Designing a nanobody against Duganella ParE

The surface our nanobody covers is mostly helical, with a short loop along one edge. It is polar, and rich in arginine, lysine, histidine and glutamine. It belongs to the plasmid stabilization system protein ParE from Duganella.

Target sequence: MARIELMPEALDDLDRIVNHLVQSKAVNIPKKIAEIQQAISVLQTSPRIGHAISNDKRELLIGQRRHGYVAVYSYLADIDCVFVLTIQSQRQQR

Starting nanobody: QVQLQESGGGLVQAGGSLRLSCAASGSSISNFDMDWDRQAPGKQRELVATIDVQDITNYADSVKGRFTISRDNAKNTVYLQMNSLKPEDTAVYYCNALDLQSPEGDKEYWGQGTQVTVSS

Backbone model:
């Protein structure tokens, strides 16, 4: 199974997502964050499942359309490692 | 549970302006993320502008600098001010609300749309 590394920007993105959910008074915030993490974990067994957007980057769609997220990642097959670069809401692009 | 009604569409000449309104009923929009989408004939629906519960806004590149989304929680209404209109802006415009507070999971509500036609 491929190793998954979240880069610093992706960790900051997760913090931003949590803050938005708190400000929106969303219910079940830990569950929503766990669902994002579980979707990303699919890359351990299927690192090429995301849509290729360049030679070295792919997009993973998480959740449903407008209330979902996009993870941008790179897969380095030589070391069997996935680097998650960003995680952003499909509704908010800052 | 939330009903959205768009208005303010119509026919306008290129370079003109329109203001769309989305009136909500059934619940307060103060805790919803709101957006405007549009769909031109034969094309997929595209996101135009968003405003979140903190009034942070985002815009499609094609409308940045020309369109402004805003909300008035007291009137339970979201607006889209459209300036410097181009024929390419011709579409049906839809209002959308995202409710993150629903215990049954996130809920999304759509209006029926309002037609905007920009003539040259």
């Amino acid at each position: 199974m491929a190793r998954i590394e979240l880069m610093p920007e992706a960790l900051d993105d997760l913090d931003r997502i949590v803050n938005h959910l708190v400000q929106s008074k969303a219910v079940n915030i830990p569950k929503k964050i766990a669902e994002i993490q579980q979707a990303i974990s699919v890359l351990q067994t299927s690192p090429r499942i995301g849509h290729a957007i360049s030679n070295d980057k792919r997009e993973l769609l998480i959740g449903q359309r407008r209330h979902g997220y996009v993870a941008v990642y790179s897969y380095l097959a030589d070391i069997d490692c996935v680097f998650v670069l960003t995680i952003q809401s499909q509704r908010q692009q800052r | 549970q939330v009903q959205l009604q768009e208005s303010g569409g119509g026919l306008v000449q290129a370079g003109g302006s329109l203001r769309l309104s989305c009136a909500a009923s059934g619940s307060s929009i103060s805790n919803f993320d709101m957006d405007w989408d549009r769909q031109a004939p034969g094309k997929q629906r595209e996101l135009v502008a968003t405003i979140d519960v903190q009034d942070i806004t985002n815009y499609a590149d094609s409308v940045k600098g020309r369109f402004t989304i805003s909300r008035d929680n007291a009137k339970n209404t979201v607006y889209l001010q459209m300036n410097s209109l181009k024929p390419e802006d011709t579409a049906v415009y839809y209002c959308n609300a995202l409710d993150l507070q629903s215990p049954e999971g996130d809920k999304e509500y759509w209006g029926q749309g309002t037609q905007v036609t920009v003539s040259s």

Every structure and every effect on binding here is a computer prediction, with nothing measured. Residues are numbered sequentially along each chain, without an antibody numbering scheme. Mutated residues always belong to the nanobody, and the partners they touch belong to ParE. We compare each variant with the parent sequence, meaning the best design so far.

1. We begin with Asp52Tyr in CDR2 and Leu100Asp in CDR3. Asp52 lies against the target's His20 and hydrogen-bonds to Gln92, while Leu100 rests on Ser24 and Ala26 and makes a backbone hydrogen bond with Val27. The modelled interface deteriorates. No reliable binding pose emerges. A bulky ring may crowd position 52, or a charge may be costly where leucine was packed.

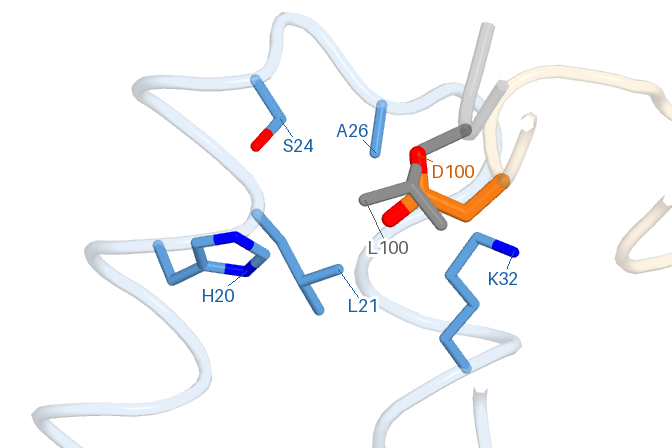
Leu100Asp laid onto the parent's pose near His20, Ser24 and Ala26, with the old side chain gray, the new one orange and target residues blue. The close-ups each come from a single predicted structure, whose polar contacts are dashed; the text follows the consensus of the predictions, so the two can differ.

2. Next come Val53Asp in CDR2 and Gln101Phe in CDR3. Valine sits against the target's Gln23 and Ser24, and glutamine leans on Lys25 while hydrogen-bonding to the Ser24 backbone. Again the modelled interface deteriorates, and the nanobody cannot be placed with confidence. Trading a nonpolar contact for a charge could be responsible, but so could losing the glutamine.

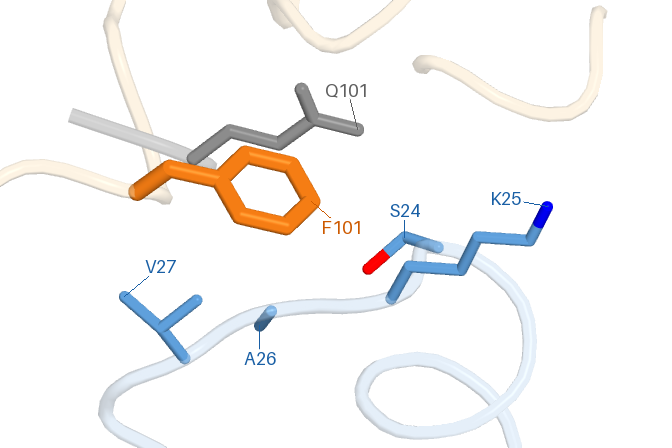
Gln101Phe beside the target's Ser24, Lys25, Ala26 and Val27.

3. Now take Leu98Asp and Leu100Phe, both in CDR3. Leu98 contacts the target's His67 and Arg91, and Leu100 covers Ser24 and Ala26. The modelled interface holds about level. Asp98 hydrogen-bonds to His67 and forms a salt bridge with Arg91, while Phe100 extends to His20 and His67. The nanobody's Asp33 also pairs with Arg91, but its Gln101 loses the bond to Ser24. Gains and costs may cancel, and we keep the parent sequence.

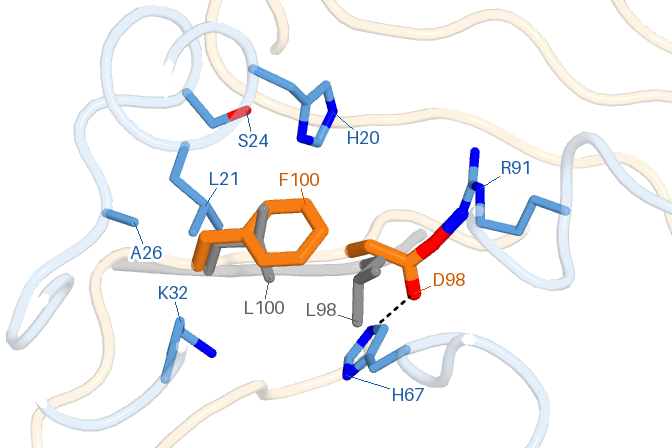
Leu98Asp and Leu100Phe among the target's His20, Ser24, Ala26, His67 and Arg91.

4. This variant combines Asp52His with Glu108Asp in CDR3. Asp52 touches the target's His20 and Gln92, and Glu108 forms a salt bridge with Arg66. Little changes in the quality of the modelled interface, so neither mutation is kept. His52 hydrogen-bonds to His20 and still touches Gln92, while Asp108 bridges Arg66 and Arg91 and bonds to His67. These polar contacts seem to be worth about as much as the old ones.

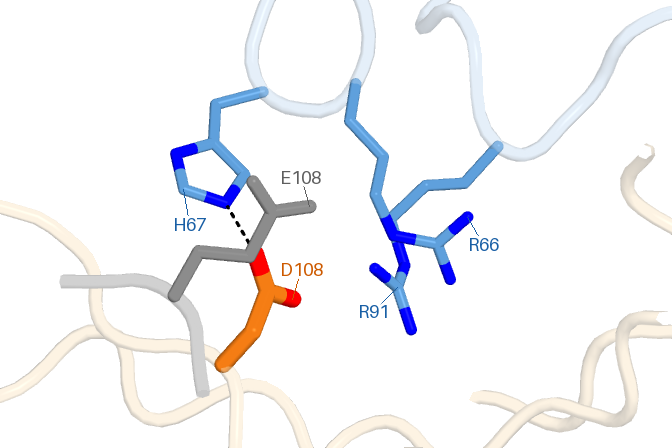
Glu108Asp with the target's Arg66, His67 and Arg91.

5. Asp52Tyr returns, this time with Leu100Glu. Once more we replace the aspartate beside the target's His20 and Gln92 and the leucine over Ser24 and Ala26. The modelled interface deteriorates, leaving no dependable pose. Variants 1 and 5 both combine the tyrosine with an acid at position 100, so we still cannot separate their effects.

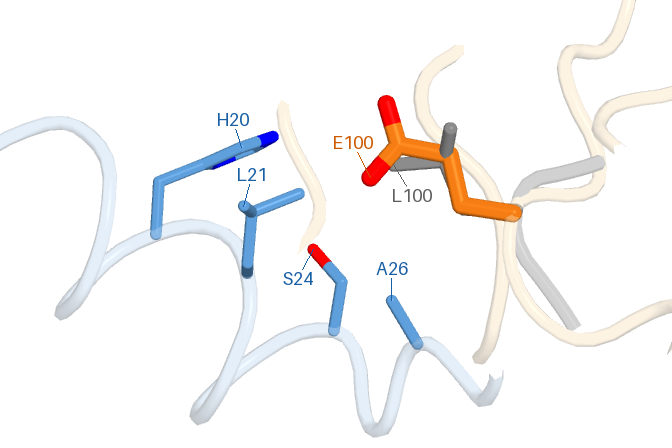
Leu100Glu near the target's His20, Leu21, Ser24 and Ala26.

6. Consider Asp33Arg in CDR1 with Pro103Asn in CDR3. The aspartate hydrogen-bonds to the target's His20, whereas the proline only grazes Val27. With this pair the modelled interface deteriorates, and the pose becomes uncertain. Arginine brings a positive charge toward the target's Arg66 and Arg91, which may be unfavorable, though removing proline could also loosen the loop.

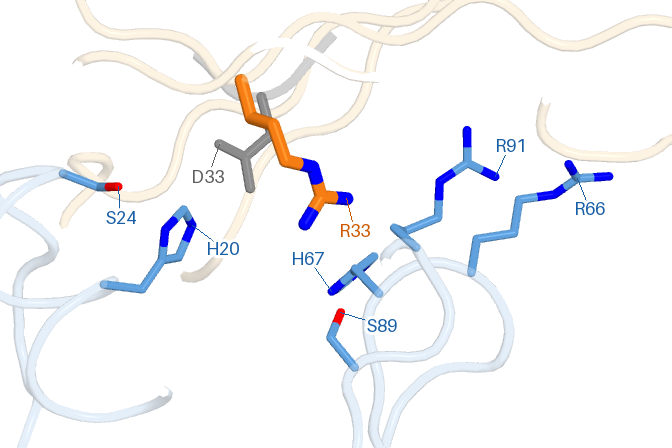
Asp33Arg with the target's His20, Arg66, His67 and Arg91.

7. Here we have a single mutation in CDR1, Asn31Phe. The asparagine makes only glancing contact with the target's Ser24 and Lys25. The modelled interface improves greatly. Phenylalanine settles against both residues, although the nanobody's Gln101 gives up its bond to the Ser24 backbone. Lysine has a long hydrocarbon stem beneath its charge, and the ring probably gains by covering surface that asparagine left open. This becomes the parent sequence.

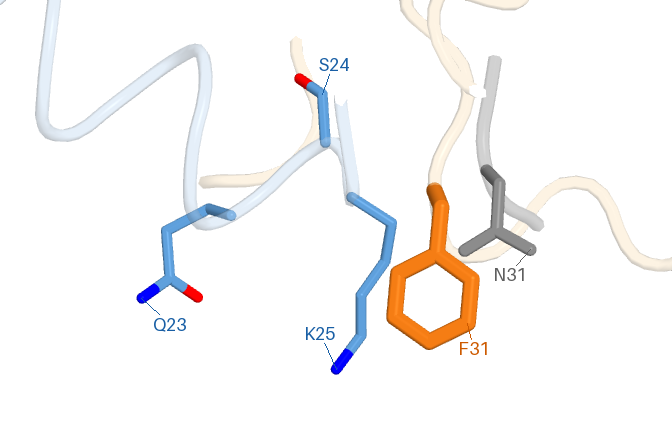
Asn31Phe beside the target's Gln23, Ser24 and Lys25.

8. We now try Glu108Asp alone, shortening the acid that pairs with the target's Arg66. The modelled interface is essentially as good as before. Aspartate turns to Arg91 for its salt bridge and hydrogen-bonds to His67, which the nanobody's Asp106 now touches too. With several polar partners nearby, either acid apparently finds a place. The parent sequence keeps glutamate.

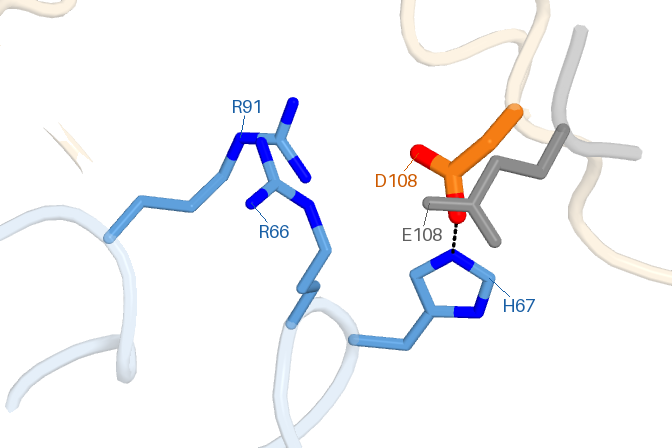
Glu108Asp among the target's Arg66, His67 and Arg91.

9. The next pair is Leu100Met and Glu108Gly. In this parent, Leu100 rests on the target's Ala26 and bonds to the Val27 backbone, while Glu108 pairs with Arg66. The result is a deterioration of the modelled interface. Methionine spreads farther, onto His20, Leu21 and Ser24, but glycine scarcely reaches His67 and makes no salt bridge. Losing the acid plausibly outweighs the added packing, though neither mutation is tested alone.

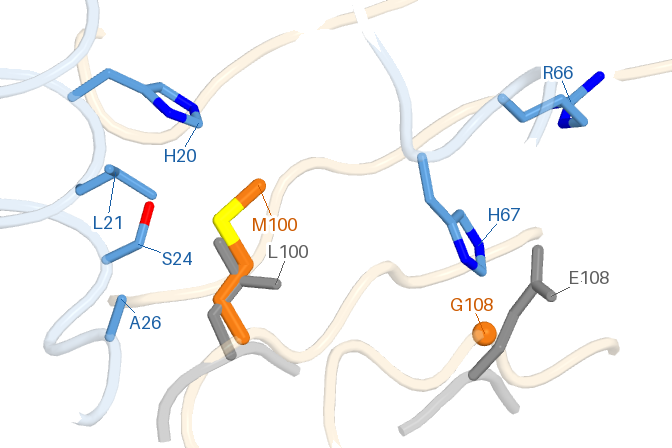
Leu100Met and Glu108Gly with the target's His20, Leu21, Ala26, Arg66 and His67.

10. Phe31Leu comes together with Asn96Arg in CDR3. The phenylalanine covers the target's Ser24 and Lys25, and the asparagine hydrogen-bonds to Arg91. The modelled interface deteriorates sharply, and no convincing pose remains. Leucine may cover less than the ring did, and an arginine facing Arg91 would be expected to repel it. Either could contribute.

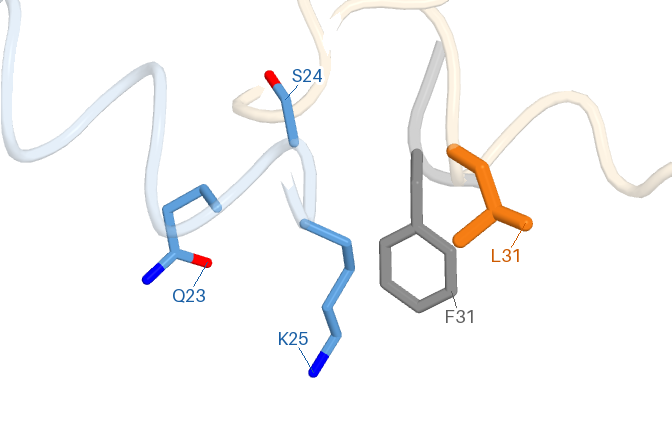
Phe31Leu laid onto the parent's pose near the target's Gln23, Ser24 and Lys25.

11. We stay in CDR3 for Leu100Phe and Ser102Val. Leucine contacts the target's Ala26 and the Val27 backbone, and serine just brushes Val27. The modelled interface improves, and both mutations enter the parent sequence. Phe100 lies across His20, Leu21, Ser24 and Ala26 with its backbone bond intact, while Val102 remains peripheral. Broader packing is a plausible reason, but valine could be shaping the loop, and Phe100 brought no net gain alongside Asp98 in variant 3.

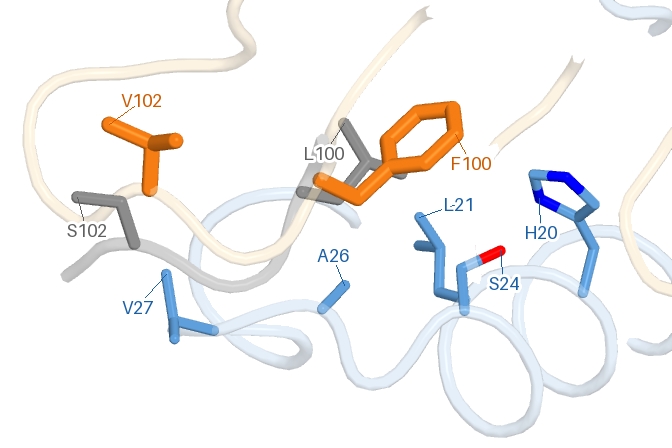
Leu100Phe and Ser102Val by the target's His20, Leu21, Ser24, Ala26 and Val27.

12. Ile56Val trims a CDR2 residue that lightly touches the target's Gln92. It makes no appreciable difference to the modelled interface. Valine has no persistent contact with ParE, which suggests that the extra carbon of isoleucine contributes little. Isoleucine stays.

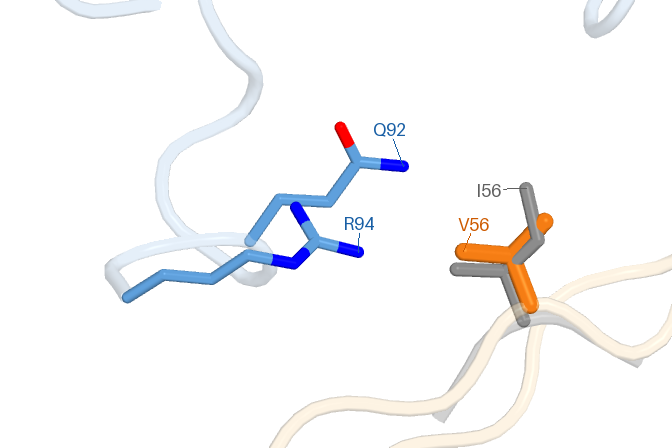
Ile56Val near the target's Gln92 and Arg94.

13. Phe100Trp enlarges the ring that covers the target's His20, Leu21, Ser24 and Ala26. The modelled interface comes out about even. Tryptophan reaches on to Lys32 and His67, but the backbone bond to Val27 disappears, as does the salt bridge from the nanobody's Glu108 to Arg66. The extra coverage seems to be paid for elsewhere, and we keep phenylalanine.

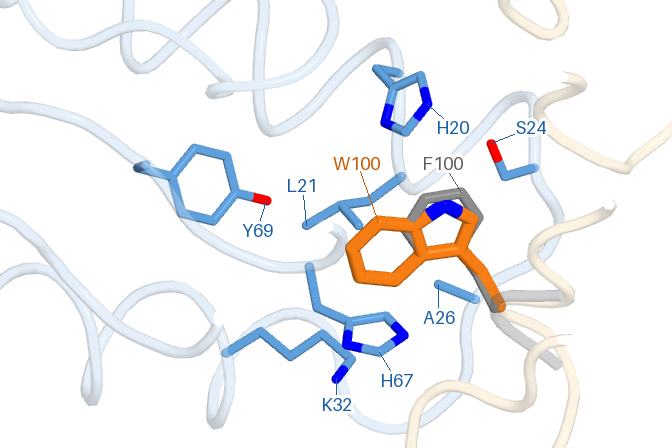
Phe100Trp among the target's His20, Leu21, Ala26, Lys32 and His67.

14. Now Gln54Met in CDR2 joins Glu108Asp. Gln54 lies against the target's Gln23, and Glu108 pairs with Arg66. Together they improve the modelled interface, and both are carried forward. Methionine touches His20 as well as Gln23, while aspartate trades the salt bridge for packing and a hydrogen bond with His67. Since Glu108Asp alone was neutral in an earlier parent, the flexible, nonpolar methionine is the likelier source, though it is never tested alone.

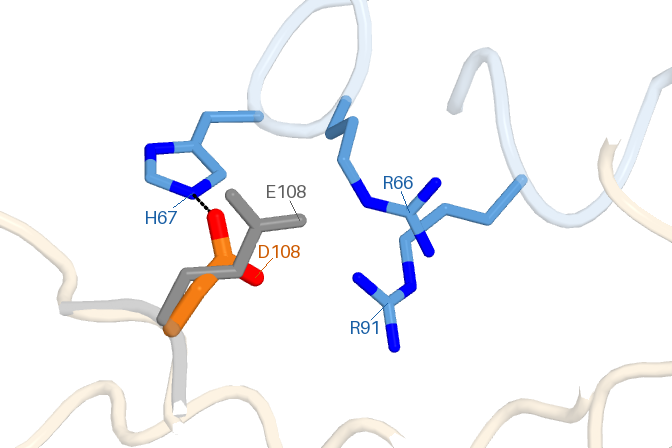
Glu108Asp alongside the target's Arg66, His67 and Arg91.

15. Val53Glu and Tyr59Glu both put acids into CDR2. Valine contacts the target's Gln23 and Ser24, while tyrosine has no lasting contact with ParE. We see the modelled interface deteriorate severely, with no trustworthy pose. As in variant 2, a charge at position 53 may spoil close packing, but losing the tyrosine could also unsettle the nanobody itself.

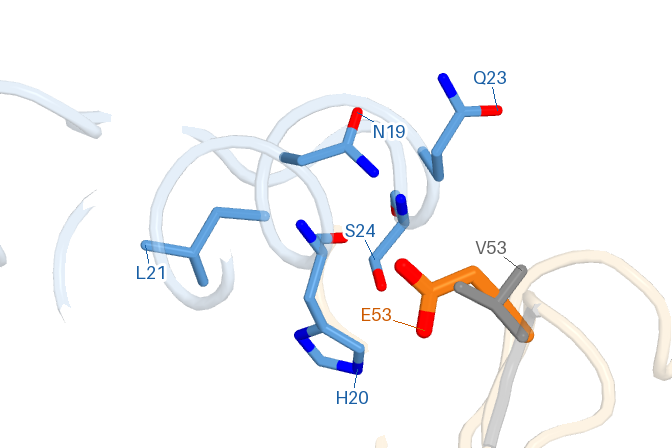
Val53Glu laid onto the parent's pose near the target's His20, Gln23 and Ser24.

16. Asp35Tyr in CDR1 is paired with Asp106Gly in CDR3. Asp35 forms salt bridges with the target's Arg66 and Arg91, and Asp106 pairs with Lys32 and touches His67. The modelled interface deteriorates. Tyrosine merely leans on Arg91, and glycine hardly meets His67. The nanobody's Ile56 and Asn58 also lose hydrogen bonds, and its Leu98 leaves Arg91. Removing acids from such a basic surface is the probable cost.

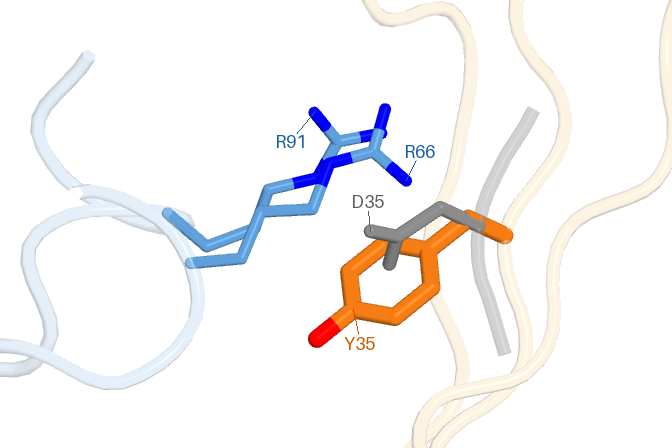
Asp35Tyr facing the target's Arg66 and Arg91.

17. Take Ile56Arg with Glu104Asp in CDR3. Ile56 now makes a backbone hydrogen bond with the target's Gln92, and Glu104 has no regular partner. Here the modelled interface deteriorates. Arg56 preserves the bond but comes close to the target's Arg16, while Asp104 stays out of contact. Repulsion between the arginines is the most natural reading.

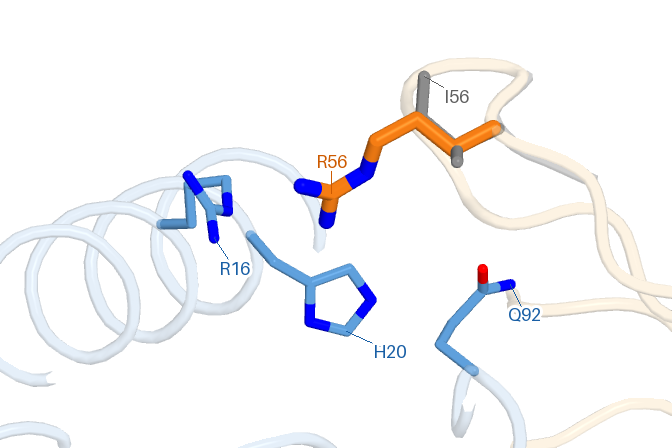
Ile56Arg with the target's Arg16, His20 and Gln92.

18. Asp35Leu, on its own, replaces the acid that bridges the target's Arg66 and Arg91. The modelled interface deteriorates. Leucine still touches both arginines but cannot balance their charge. The nanobody's Asp33 picks up Arg91 and its Asn96 bonds to Arg66, while Ile56 loses its bond to Gln92 and Asp108 leaves His67. Together with variant 16, this suggests that position 35 needs the charge as well as the contact.

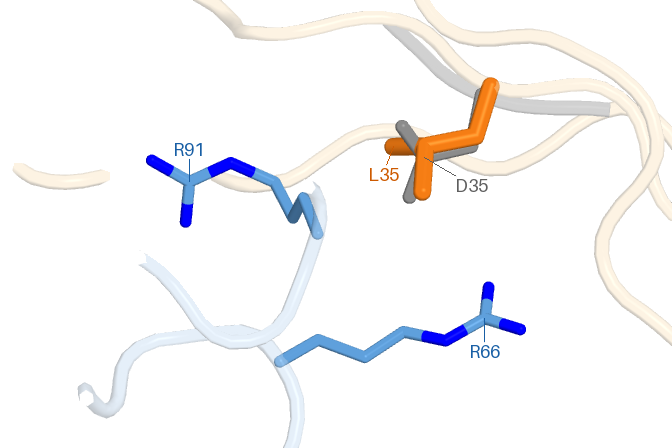
Asp35Leu facing the target's Arg66 and Arg91.

The best design overall is variant 14, which carries Asn31Phe, Gln54Met, Leu100Phe, Ser102Val and Glu108Asp. Its modelled interface is greatly improved over the start and is predicted with confidence.

Final nanobody: QVQLQESGGGLVQAGGSLRLSCAASGSSISFFDMDWDRQAPGKQRELVATIDVMDITNYADSVKGRFTISRDNAKNTVYLQMNSLKPEDTAVYYCNALDFQVPEGDKDYWGQGTQVTVSS

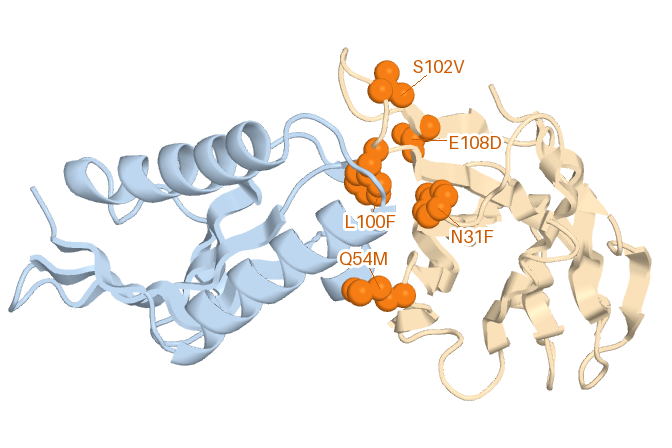
The final complex, with the target pale blue, the nanobody pale orange and side chains that differ from the start as orange spheres.

So what does ParE want from a binder? Along the target's stretch from His20 to Val27, the predictions favor nonpolar cover. The clearest case is the nanobody's Phe31, over Ser24 and Lys25. Val53, Met54 and Phe100 extend that cover, although the last two were gained in pairs with other mutations. Position 100 also holds a backbone bond to Val27, and enlarging it to tryptophan adds no predicted benefit.

Against the target's basic residues, the predictions favor acids. The nanobody's Asp35 pairs with Arg66 and Arg91, its framework Asp37 with Arg66, and its Asp106 with Lys32. Position 108 accepts either acid, with aspartate engaging His67 in the final design.

The predictions argue against stripping those acids, with the firmest evidence at position 35. They also disfavor arginine at nanobody positions 33, 56 and 96, and acids at packing positions 53 and 100, though all of those warnings come from paired mutations.